Biochemist: The target is L-rhamnose mutarotase: MWEWPRVSKSIAQVLDLQNDPEIIAKYEEYHRNVWPEVIDALKGIGIERMEIFRIGNHLFMYCTVPDNFDPRLDFQSYTSSKRAEEWNDLMSTFQQKVPEAEESDWWTPMSLAFDSKWFE

The starting binder is a nanobody, numbered sequentially along its chain: EVQLLESGGGEVQPGGSLRLSCAASGFVFSWALMSWYRQAPGKQREWVSEILENRPPKYAESVKGRFTISRDNAKNTLYLQMSSLRAEDTAVYYCAKVSLGMYGEPIYHWGQGTLVTVKP

The two are predicted to dock like this:
């Protein structure tokens, strides 16, 4: 059976929280009741799904985006919303770069090391 | 609307001191990453220093030990205390609010700039 090519891809990024239990708890509390404007901004730039996982003070973000999504361009459109920018400002007070981050990065992109689909 | 207004520039002899100020409005100042940049004639704008809540300030190597960034959250004002000024410090100095976020370039909001001239 012929199927149309898949038009979505995955993006993975990492970031750390400041390693303080109260900061980590506040970060998680905010994400249980995210501002509606943040959700609207994510949808507006074409994010199909976003998940953020945590262990200790380490965050892993995994999201599904359209195949033509360009993280360097399309994430900037997210912050054109005043409330989304304010959310990012607030979140940055809880966060810190991972050691691997380049000077210009906050959330740091991960390379795809393995995809089982390569062998199917 | 983000508004940033620098002041305190002027002419100074080598070895002299100046204090720059940046009055800020239109955002939650205490959440923001605030930064100083400078642009010498014919050169690209370069990062000088930055400050974010509850973190040590950071400085470009060329200004470490001579410049001090600080903020007064009650007055929504960012400062740059410059000492031991040299001819190569001559530039237009810009206050910036930097929005950090998901992977991609940061979003910058700039002031108009204030000219610092260190006479030869």
């Amino acid at each position: 059976m012929w199927e149309w090519p898949r038009v979505s891809k995955s993006i993975a990024q990492v970031l750390d929280l400041q390693n303080d239990p109260e900061i980590i708890a506040k970060y998680e509390e905010y994400h249980r009741n995210v501002w509606p404007e943040v959700i609207d901004a994510l949808k507006g730039i074409g994010i199909e799904r976003m998940e953020i996982f945590r262990i200790g003070n380490h965050l892993f973000m995994y999201c599904t985006v359209p195949d033509n999504f360009d993280p360097r361009l399309d994430f900037q459109s997210y912050t054109s919303s005043k409330r989304a920018e304010e959310w990012n400002d607030l979140m940055s007070t809880f966060q810190q770069k991972v050691p691997e981050a380049e000077e210009s990065d906050w959330w740091t992109p991960m390379s795809l090391a393995f995809d089982s689909k390569w062998f199917e | 609307e983000v508004q940033l207004l620098e002041s305190g520039g002027g002419e100074v002899q080598p070895g002299g001191s100046l204090r720059l100020s940046c009055a800020a409005s239109g955002f939650v100042f205490s959440w923001a990453l605030m930064s100083w940049y400078r642009q010498a004639p014919g050169k690209q704008r370069e990062w000088v220093s930055e400050i974010l809540e509850n973190r040590p300030p950071k400085y470009a190597e060329s200004v470490k030990g001579r410049f001090t960034i600080s903020r007064d959250n009650a007055k929504n004002t960012l400062y740059l205390q410059m000492s031991s000024l040299r001819a190569e410090d001559t530039a237009v100095y810009y206050c910036a609010k930097v929005s950090l976020g998901m992977y991609g370039e940061p979003i910058y909001h700039w002031g108009q700039g204030t000219l610092v001239t260190v006479k030869p």

Structural biologist: Every structure and effect here comes from computational prediction rather than measurement.

Biochemist: Is the S99I mutant predicted to bind worse than the starting nanobody, our reference?

Structural biologist: No, better, and it becomes the reference. In CDR3, serine hydrogen-bonds to the target's E85. Isoleucine gives up that bond but packs against both E85 and T79, while the binder's Y103 loses contact with target Q13 and F75. A branched nonpolar side chain probably suits the carbon-rich parts of threonine and glutamate.

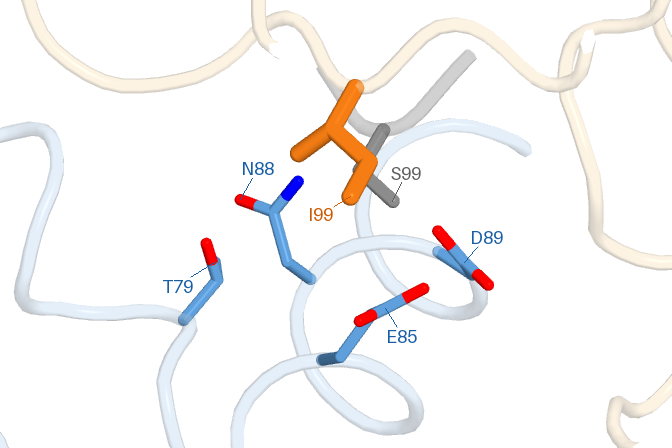
S99I beside target T79, E85, N88 and D89, with the old side chain gray, the new one orange and target residues blue. Only one of the repeated predictions is pictured each time, with dashes for its possible hydrogen bonds; a bond that most other predictions lack is treated as absent in the text.

Biochemist: Does V28A with I107N make a weaker binder?

Structural biologist: Not weaker, just equivalent in the prediction, so the reference stays. In CDR1, alanine loses valine's faint contact with target E86. In CDR3, asparagine only grazes target Q76, where isoleucine packs. Other CDR3 contacts rearrange too, so losses and gains may offset each other.

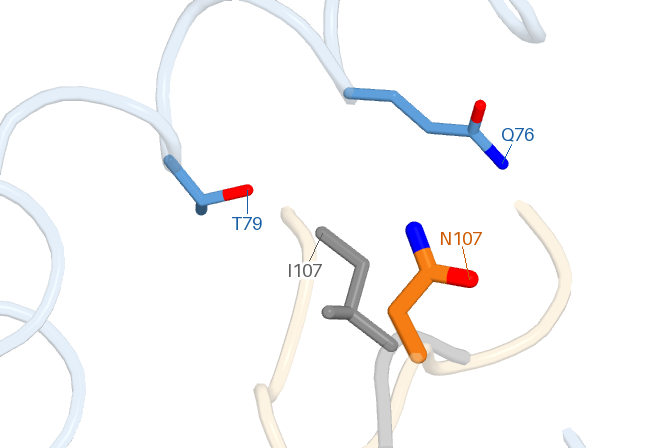
I107N beside target Q76 and T79.

Biochemist: After L100V and H109K, does predicted binding go down?

Structural biologist: No, it goes up, and both CDR3 mutations are kept. Valine preserves leucine's packing against target W106 and its backbone hydrogen bond to N88. Lysine loses histidine's hydrogen bond to target E85. Elsewhere, binder V28 and N54 gain contacts while R55 and E105 lose some. The local changes don't explain the improvement, and neither mutation can be credited alone.

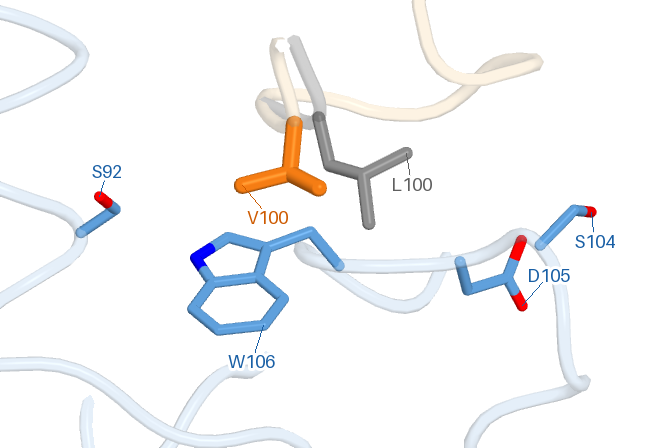
L100V beside target S92, S104, D105 and W106.

Biochemist: Where does R55H with G101L land relative to the reference?

Structural biologist: Above it in the prediction, so both are carried forward. In CDR2, arginine hydrogen-bonds to the target backbone at S92, T93 and Q95. Histidine keeps the Q95 bond, adds one to Q18, and rests against Q18 and T93. In CDR3, glycine's backbone bond with target W107 gives way to leucine packing against Q76. Both positions trade some hydrogen bonding for packing, and either could be responsible.

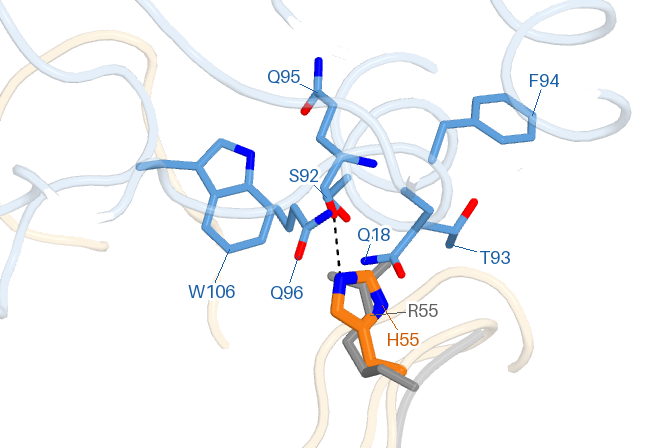
R55H beside target Q18, S92, T93 and Q95.

Biochemist: Does binding get worse or better with W31Y?

Structural biologist: Neither is expected, and the reference keeps tryptophan. This CDR1 residue lies against target W35, E86, D89 and L90. Tyrosine's smaller ring loses only W35, which suggests that contact is dispensable.

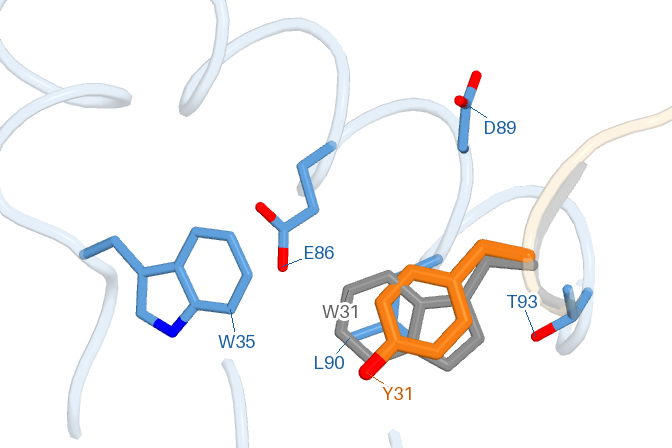
W31Y beside target W35, E86, D89 and L90.

Biochemist: Is the mutant with I99Y and V100D worse at binding than the reference?

Structural biologist: Yes, it is predicted to be far worse, and is dropped. Tyrosine keeps contact with target E85 but loses T79, and the binder's K97 loses its salt bridge to E85. Aspartate retains valine's contacts, but puts a charge against target W106. Crowding by the ring or the cost of stripping water from that charge could each contribute.

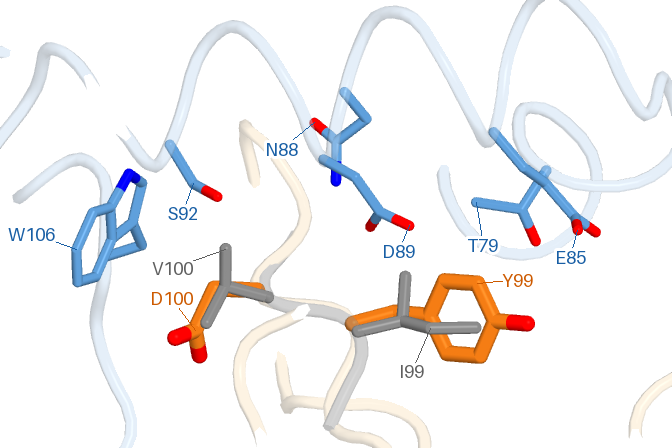
I99Y and V100D beside target T79, E85, N88 and W106.

Biochemist: Does pairing I99Y with N54I weaken the binder?

Structural biologist: Yes, predicted binding is much weaker, so neither is kept. In CDR2, isoleucine still touches target I23 but cannot make asparagine's hydrogen bond to the T93 backbone. Tyrosine again loses target T79, and binder K97 again loses its bridge to E85. That repetition casts suspicion on tyrosine, although neither mutant isolates it.

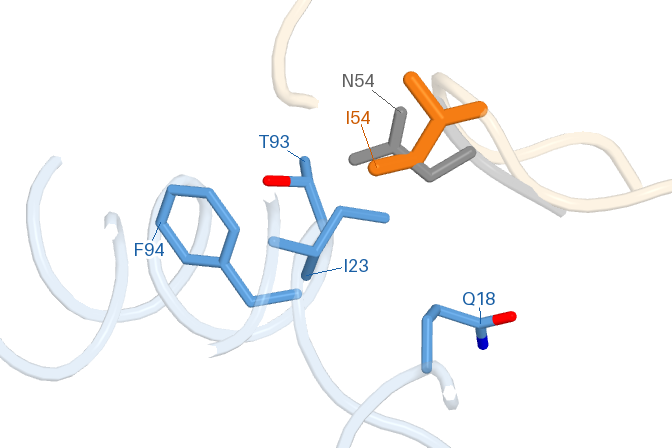
N54I beside target Q18, I23, T93 and F94.

Biochemist: With A32H and E53L, does predicted binding fall?

Structural biologist: Yes, steeply, and the reference stands. In CDR1, alanine only brushes target D89, whereas histidine packs against it and forms a hydrogen bond. Meanwhile, binder K97 loses its salt bridge to D89, so histidine may displace a more valuable partner. In CDR2, leucine touches target T93 as glutamate does, but removing the charge could matter too.

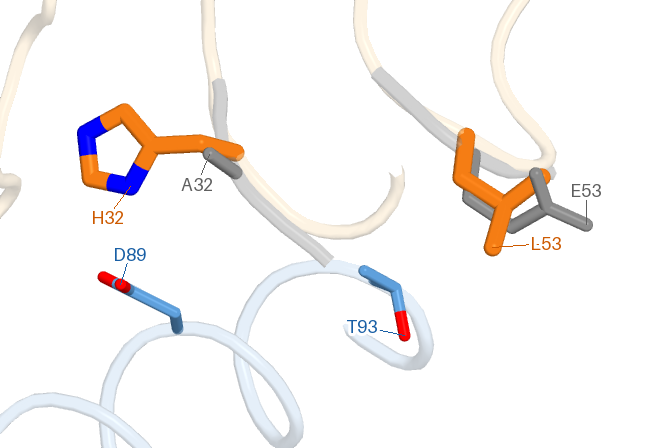
A32H and E53L beside target D89 and T93.

Biochemist: Where does I99A with L101F rank against the reference?

Structural biologist: Below it in the prediction, so both are set aside. Alanine is too short to maintain isoleucine's packing against target T79 and E85. Phenylalanine keeps target Q76 and also reaches T79, and binder E105 and I107 gain contacts with Q76. Those additions may fail to make up for the space left at position 99.

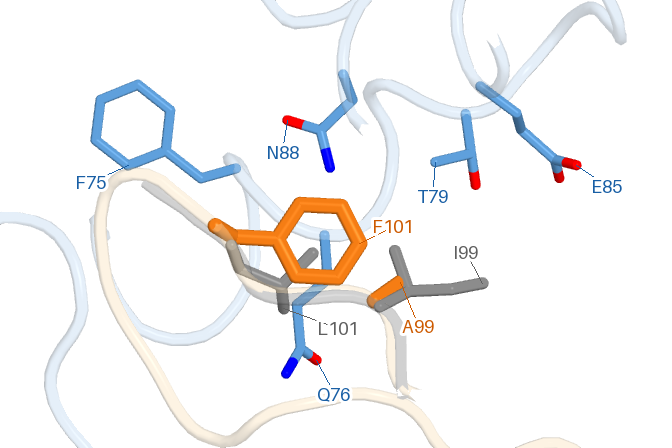
L101F and I99A beside target F75, Q76, T79 and E85.

Biochemist: Is binding worse or better with G26N and L52W?

Structural biologist: Most likely neither, by the prediction, so the reference is unchanged. Position 26 in CDR1 skims target K82 either way. In CDR2, tryptophan exchanges leucine's contact with target T93 for packing against S92 and W106, plus a hydrogen bond to S92. Binder I99 loses target T79, which might cancel any benefit.

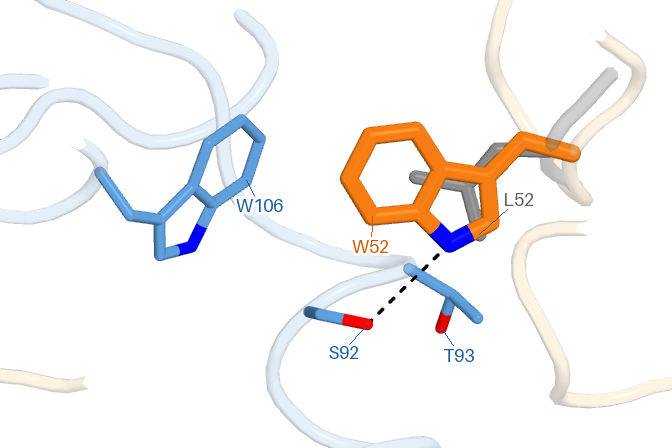
L52W beside target S92, T93 and W106.

Biochemist: Is V28E worse at binding than the reference?

Structural biologist: No, it is predicted to be equivalent, and valine stays. Valine rests against target E86, while glutamate finds no lasting contact, perhaps because like charges repel. That bit of packing appears to contribute little.

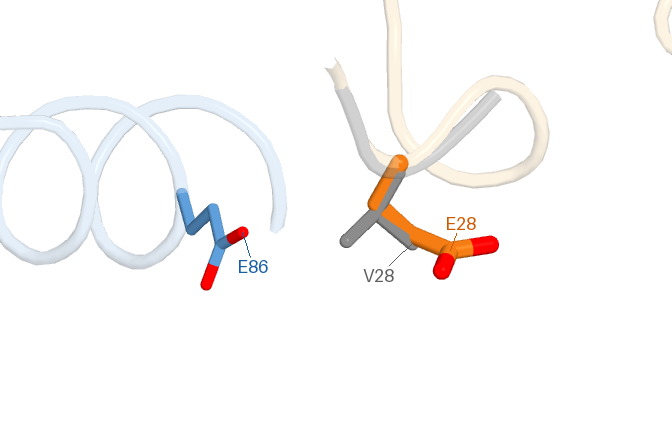
V28E beside target E86.

Biochemist: Do L101V and Y103L together make a weaker binder?

Structural biologist: Yes, weaker as modelled, and neither is retained. Valine contacts target F75 in place of Q76. Further along CDR3, tyrosine lies against target P71, R72, F75 and P109. Leucine keeps F75 but otherwise shifts to I11, M61, C63 and F69, with a backbone hydrogen bond to Q13. A flat ring may suit the original surface better than leucine suits the new one, though valine could share the blame.

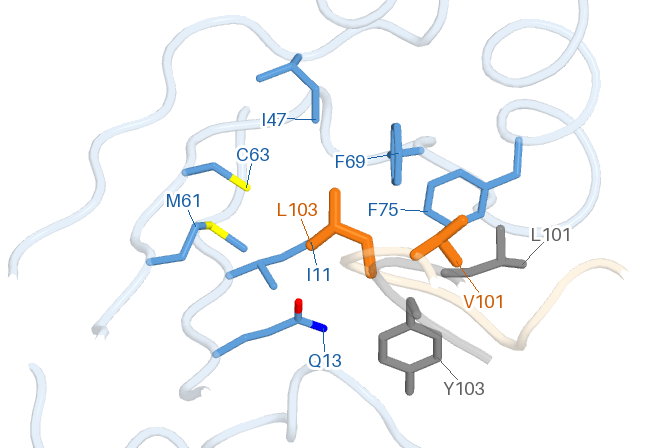
Y103L and L101V beside target I11, Q13, M61, C63, F69 and F75.

Biochemist: After V28N and E53M, does predicted binding drop?

Structural biologist: No, it stays level, and the reference holds. Asparagine takes over valine's contact with target E86, and methionine takes over glutamate's with T93. Binder W31 loses target W35 without an evident penalty. Both mutated positions seem to tolerate a change in polarity.

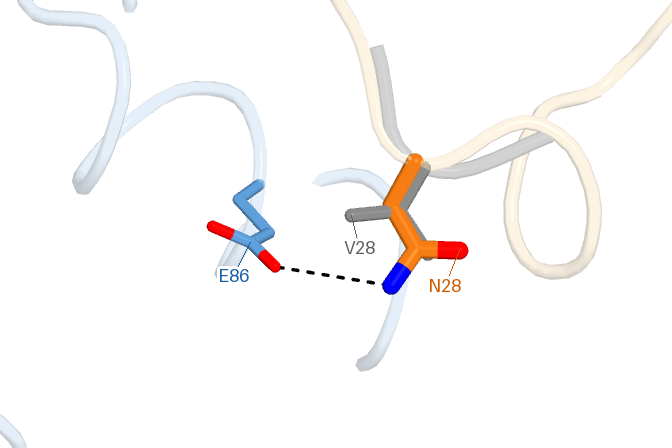
V28N beside target E86.

Biochemist: Where does the mutant with N54Y and V98I land?

Structural biologist: On par with the reference in the prediction, so it isn't adopted. Tyrosine loses asparagine's bond to the target's T93 backbone, but packs against I23, T93 and F94 and hydrogen-bonds to K26, plausibly an even exchange. Position 98 in CDR3 has no persistent target contact with either side chain.

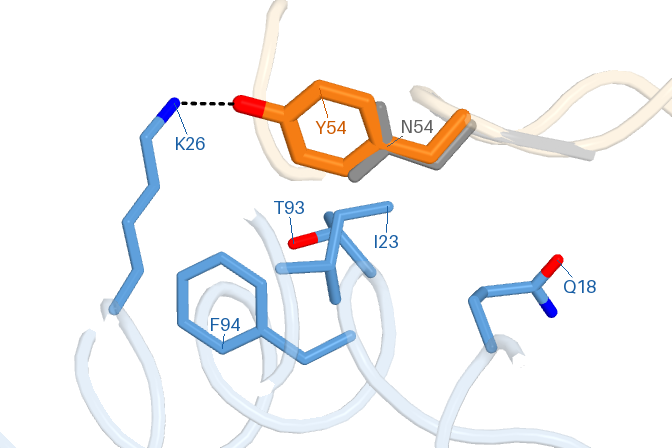
N54Y beside target I23, K26, T93 and F94.

Biochemist: Do L52H and K97R make binding worse or better?

Structural biologist: Neither is predicted, so the reference remains. Histidine keeps leucine's contact with target T93, adds S92 and W106, and hydrogen-bonds to S92, while binder I99 loses target T79. In CDR3, arginine preserves lysine's salt bridges to target E85 and D89, suggesting that either long, positive side chain serves.

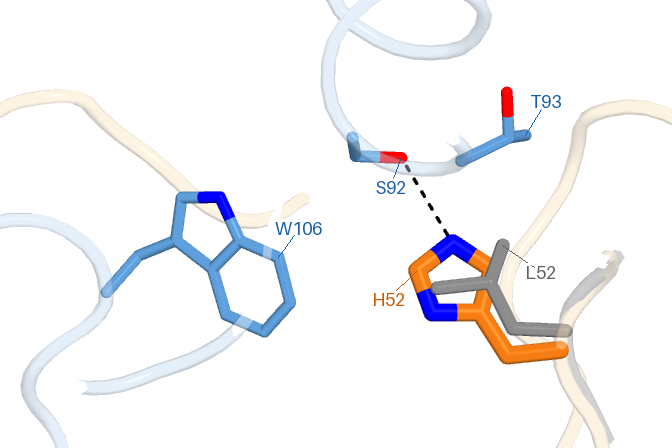
L52H beside target S92, T93 and W106.

Biochemist: Is H55T worse at binding than the reference?

Structural biologist: No, its computed binding is about the same, and histidine stays. Threonine keeps the hydrogen bond to target Q18, but loses the packing against Q18 and T93 and the bond to the Q95 backbone. A small polar partner for Q18 may be enough.

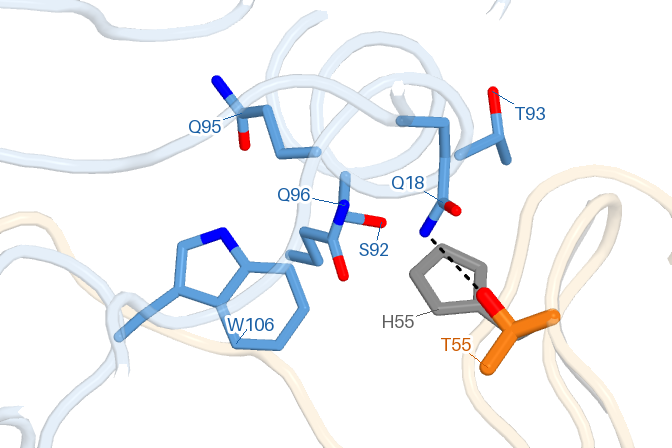
H55T beside target Q18, T93 and Q95.

Biochemist: Does W31L weaken the binder?

Structural biologist: No, it is expected to be equivalent, and the reference is unchanged. Leucine gives up target W35 and E86 while still covering D89 and L90. Taken with W31Y, this suggests that covering those two is sufficient, with or without an aromatic ring.

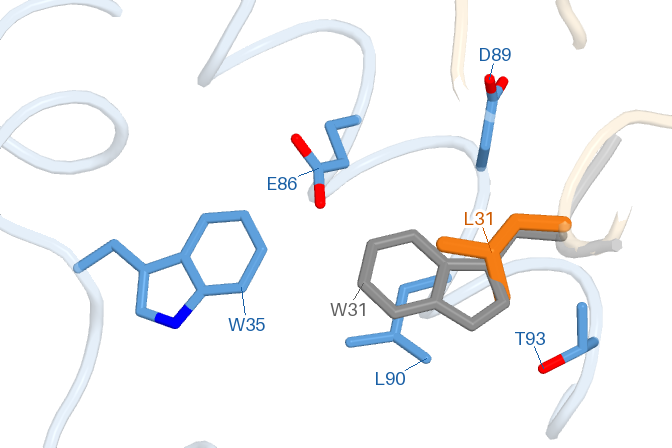
W31L beside target W35, E86, D89 and L90.

Biochemist: After L52V and N54D, does predicted binding go down?

Structural biologist: Yes, it goes down, and both are discarded. The shorter valine hardly reaches target T93. Aspartate loses asparagine's contact with target I23 and its bond to the T93 backbone, merely grazing Q18. Binder H55 also loses target T93. Charged aspartate lacks asparagine's side-chain hydrogen-bond donor, which may matter, but either mutation could loosen this patch.

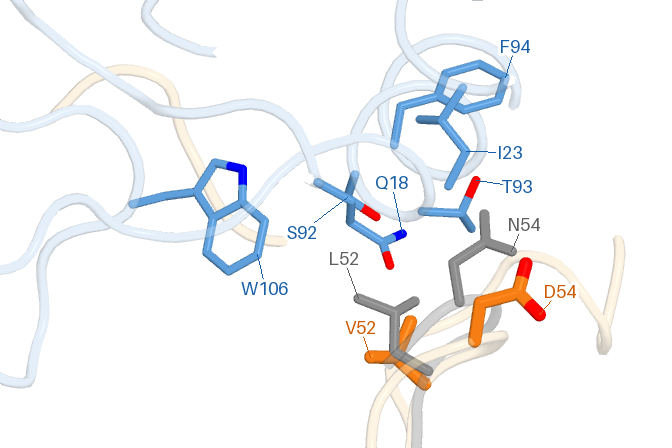
N54D and L52V beside target Q18, I23 and T93.

Biochemist: Where does N54L with H55Y stand relative to the reference?

Structural biologist: Below it in the prediction, so neither is kept. Leucine loses the bond to the target's T93 backbone and only brushes Q18, I23 and T93. Tyrosine keeps the target Q95 backbone bond and adds contacts with Q96, but leaves T93 and touches Q18 without hydrogen-bonding to it. Binder E53 loses target T93 too. The missing bonds and thinner coverage of T93 are plausible causes.

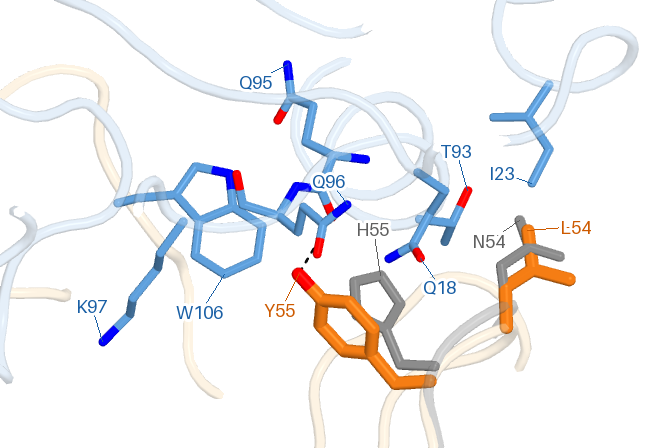
H55Y and N54L beside target Q18, I23, T93, Q95 and Q96.

Biochemist: Which design is best overall?

Structural biologist: The one carrying S99I, L100V, H109K, R55H and G101L. It is predicted to bind far better than the starting nanobody, and its interface is modelled with confidence. Its sequence is: EVQLLESGGGEVQPGGSLRLSCAASGFVFSWALMSWYRQAPGKQREWVSEILENHPPKYAESVKGRFTISRDNAKNTLYLQMSSLRAEDTAVYYCAKVIVLMYGEPIYKWGQGTLVTVKP

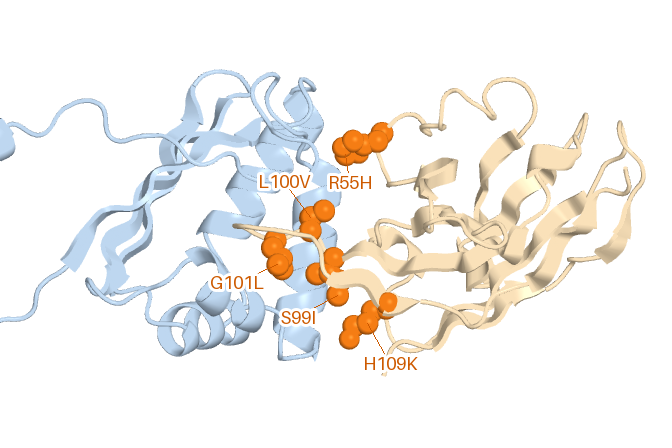
The whole final complex, with the target pale blue, the binder pale orange and side chains that differ from the start as orange spheres.

Biochemist: What does this target want from a binder?

Structural biologist: The predictions favor a largely nonpolar CDR3 next to a positive charge. Lysine or arginine at 97 bridges target E85 and D89, and every steep decline coincides with losing one of those bridges. Isoleucine at 99, against target T79 and E85, is the only improvement traced to a single mutation. Valine at 100 and leucine at 101 cover target W106 and Q76. Binder M102 nestles among target M50, F75, Y78 and W107, though no mutant tests it, and tyrosine at 103 covers target P71, R72, F75 and P109.

In CDR2, they favor hydrogen-bonding side chains: asparagine at 54 for the target's T93 backbone, or tyrosine reaching K26, and histidine or threonine at 55 for target Q18. In CDR1, tryptophan, tyrosine or leucine at 31 can cover target D89 and L90, while position 28 is permissive.

The warnings all come from paired mutations, so they are less certain. The predictions favor avoiding tyrosine or alanine at 99, aspartate at 100, histidine at 32, leucine at 103, and replacements at 54 that leave it without a hydrogen bond to the target.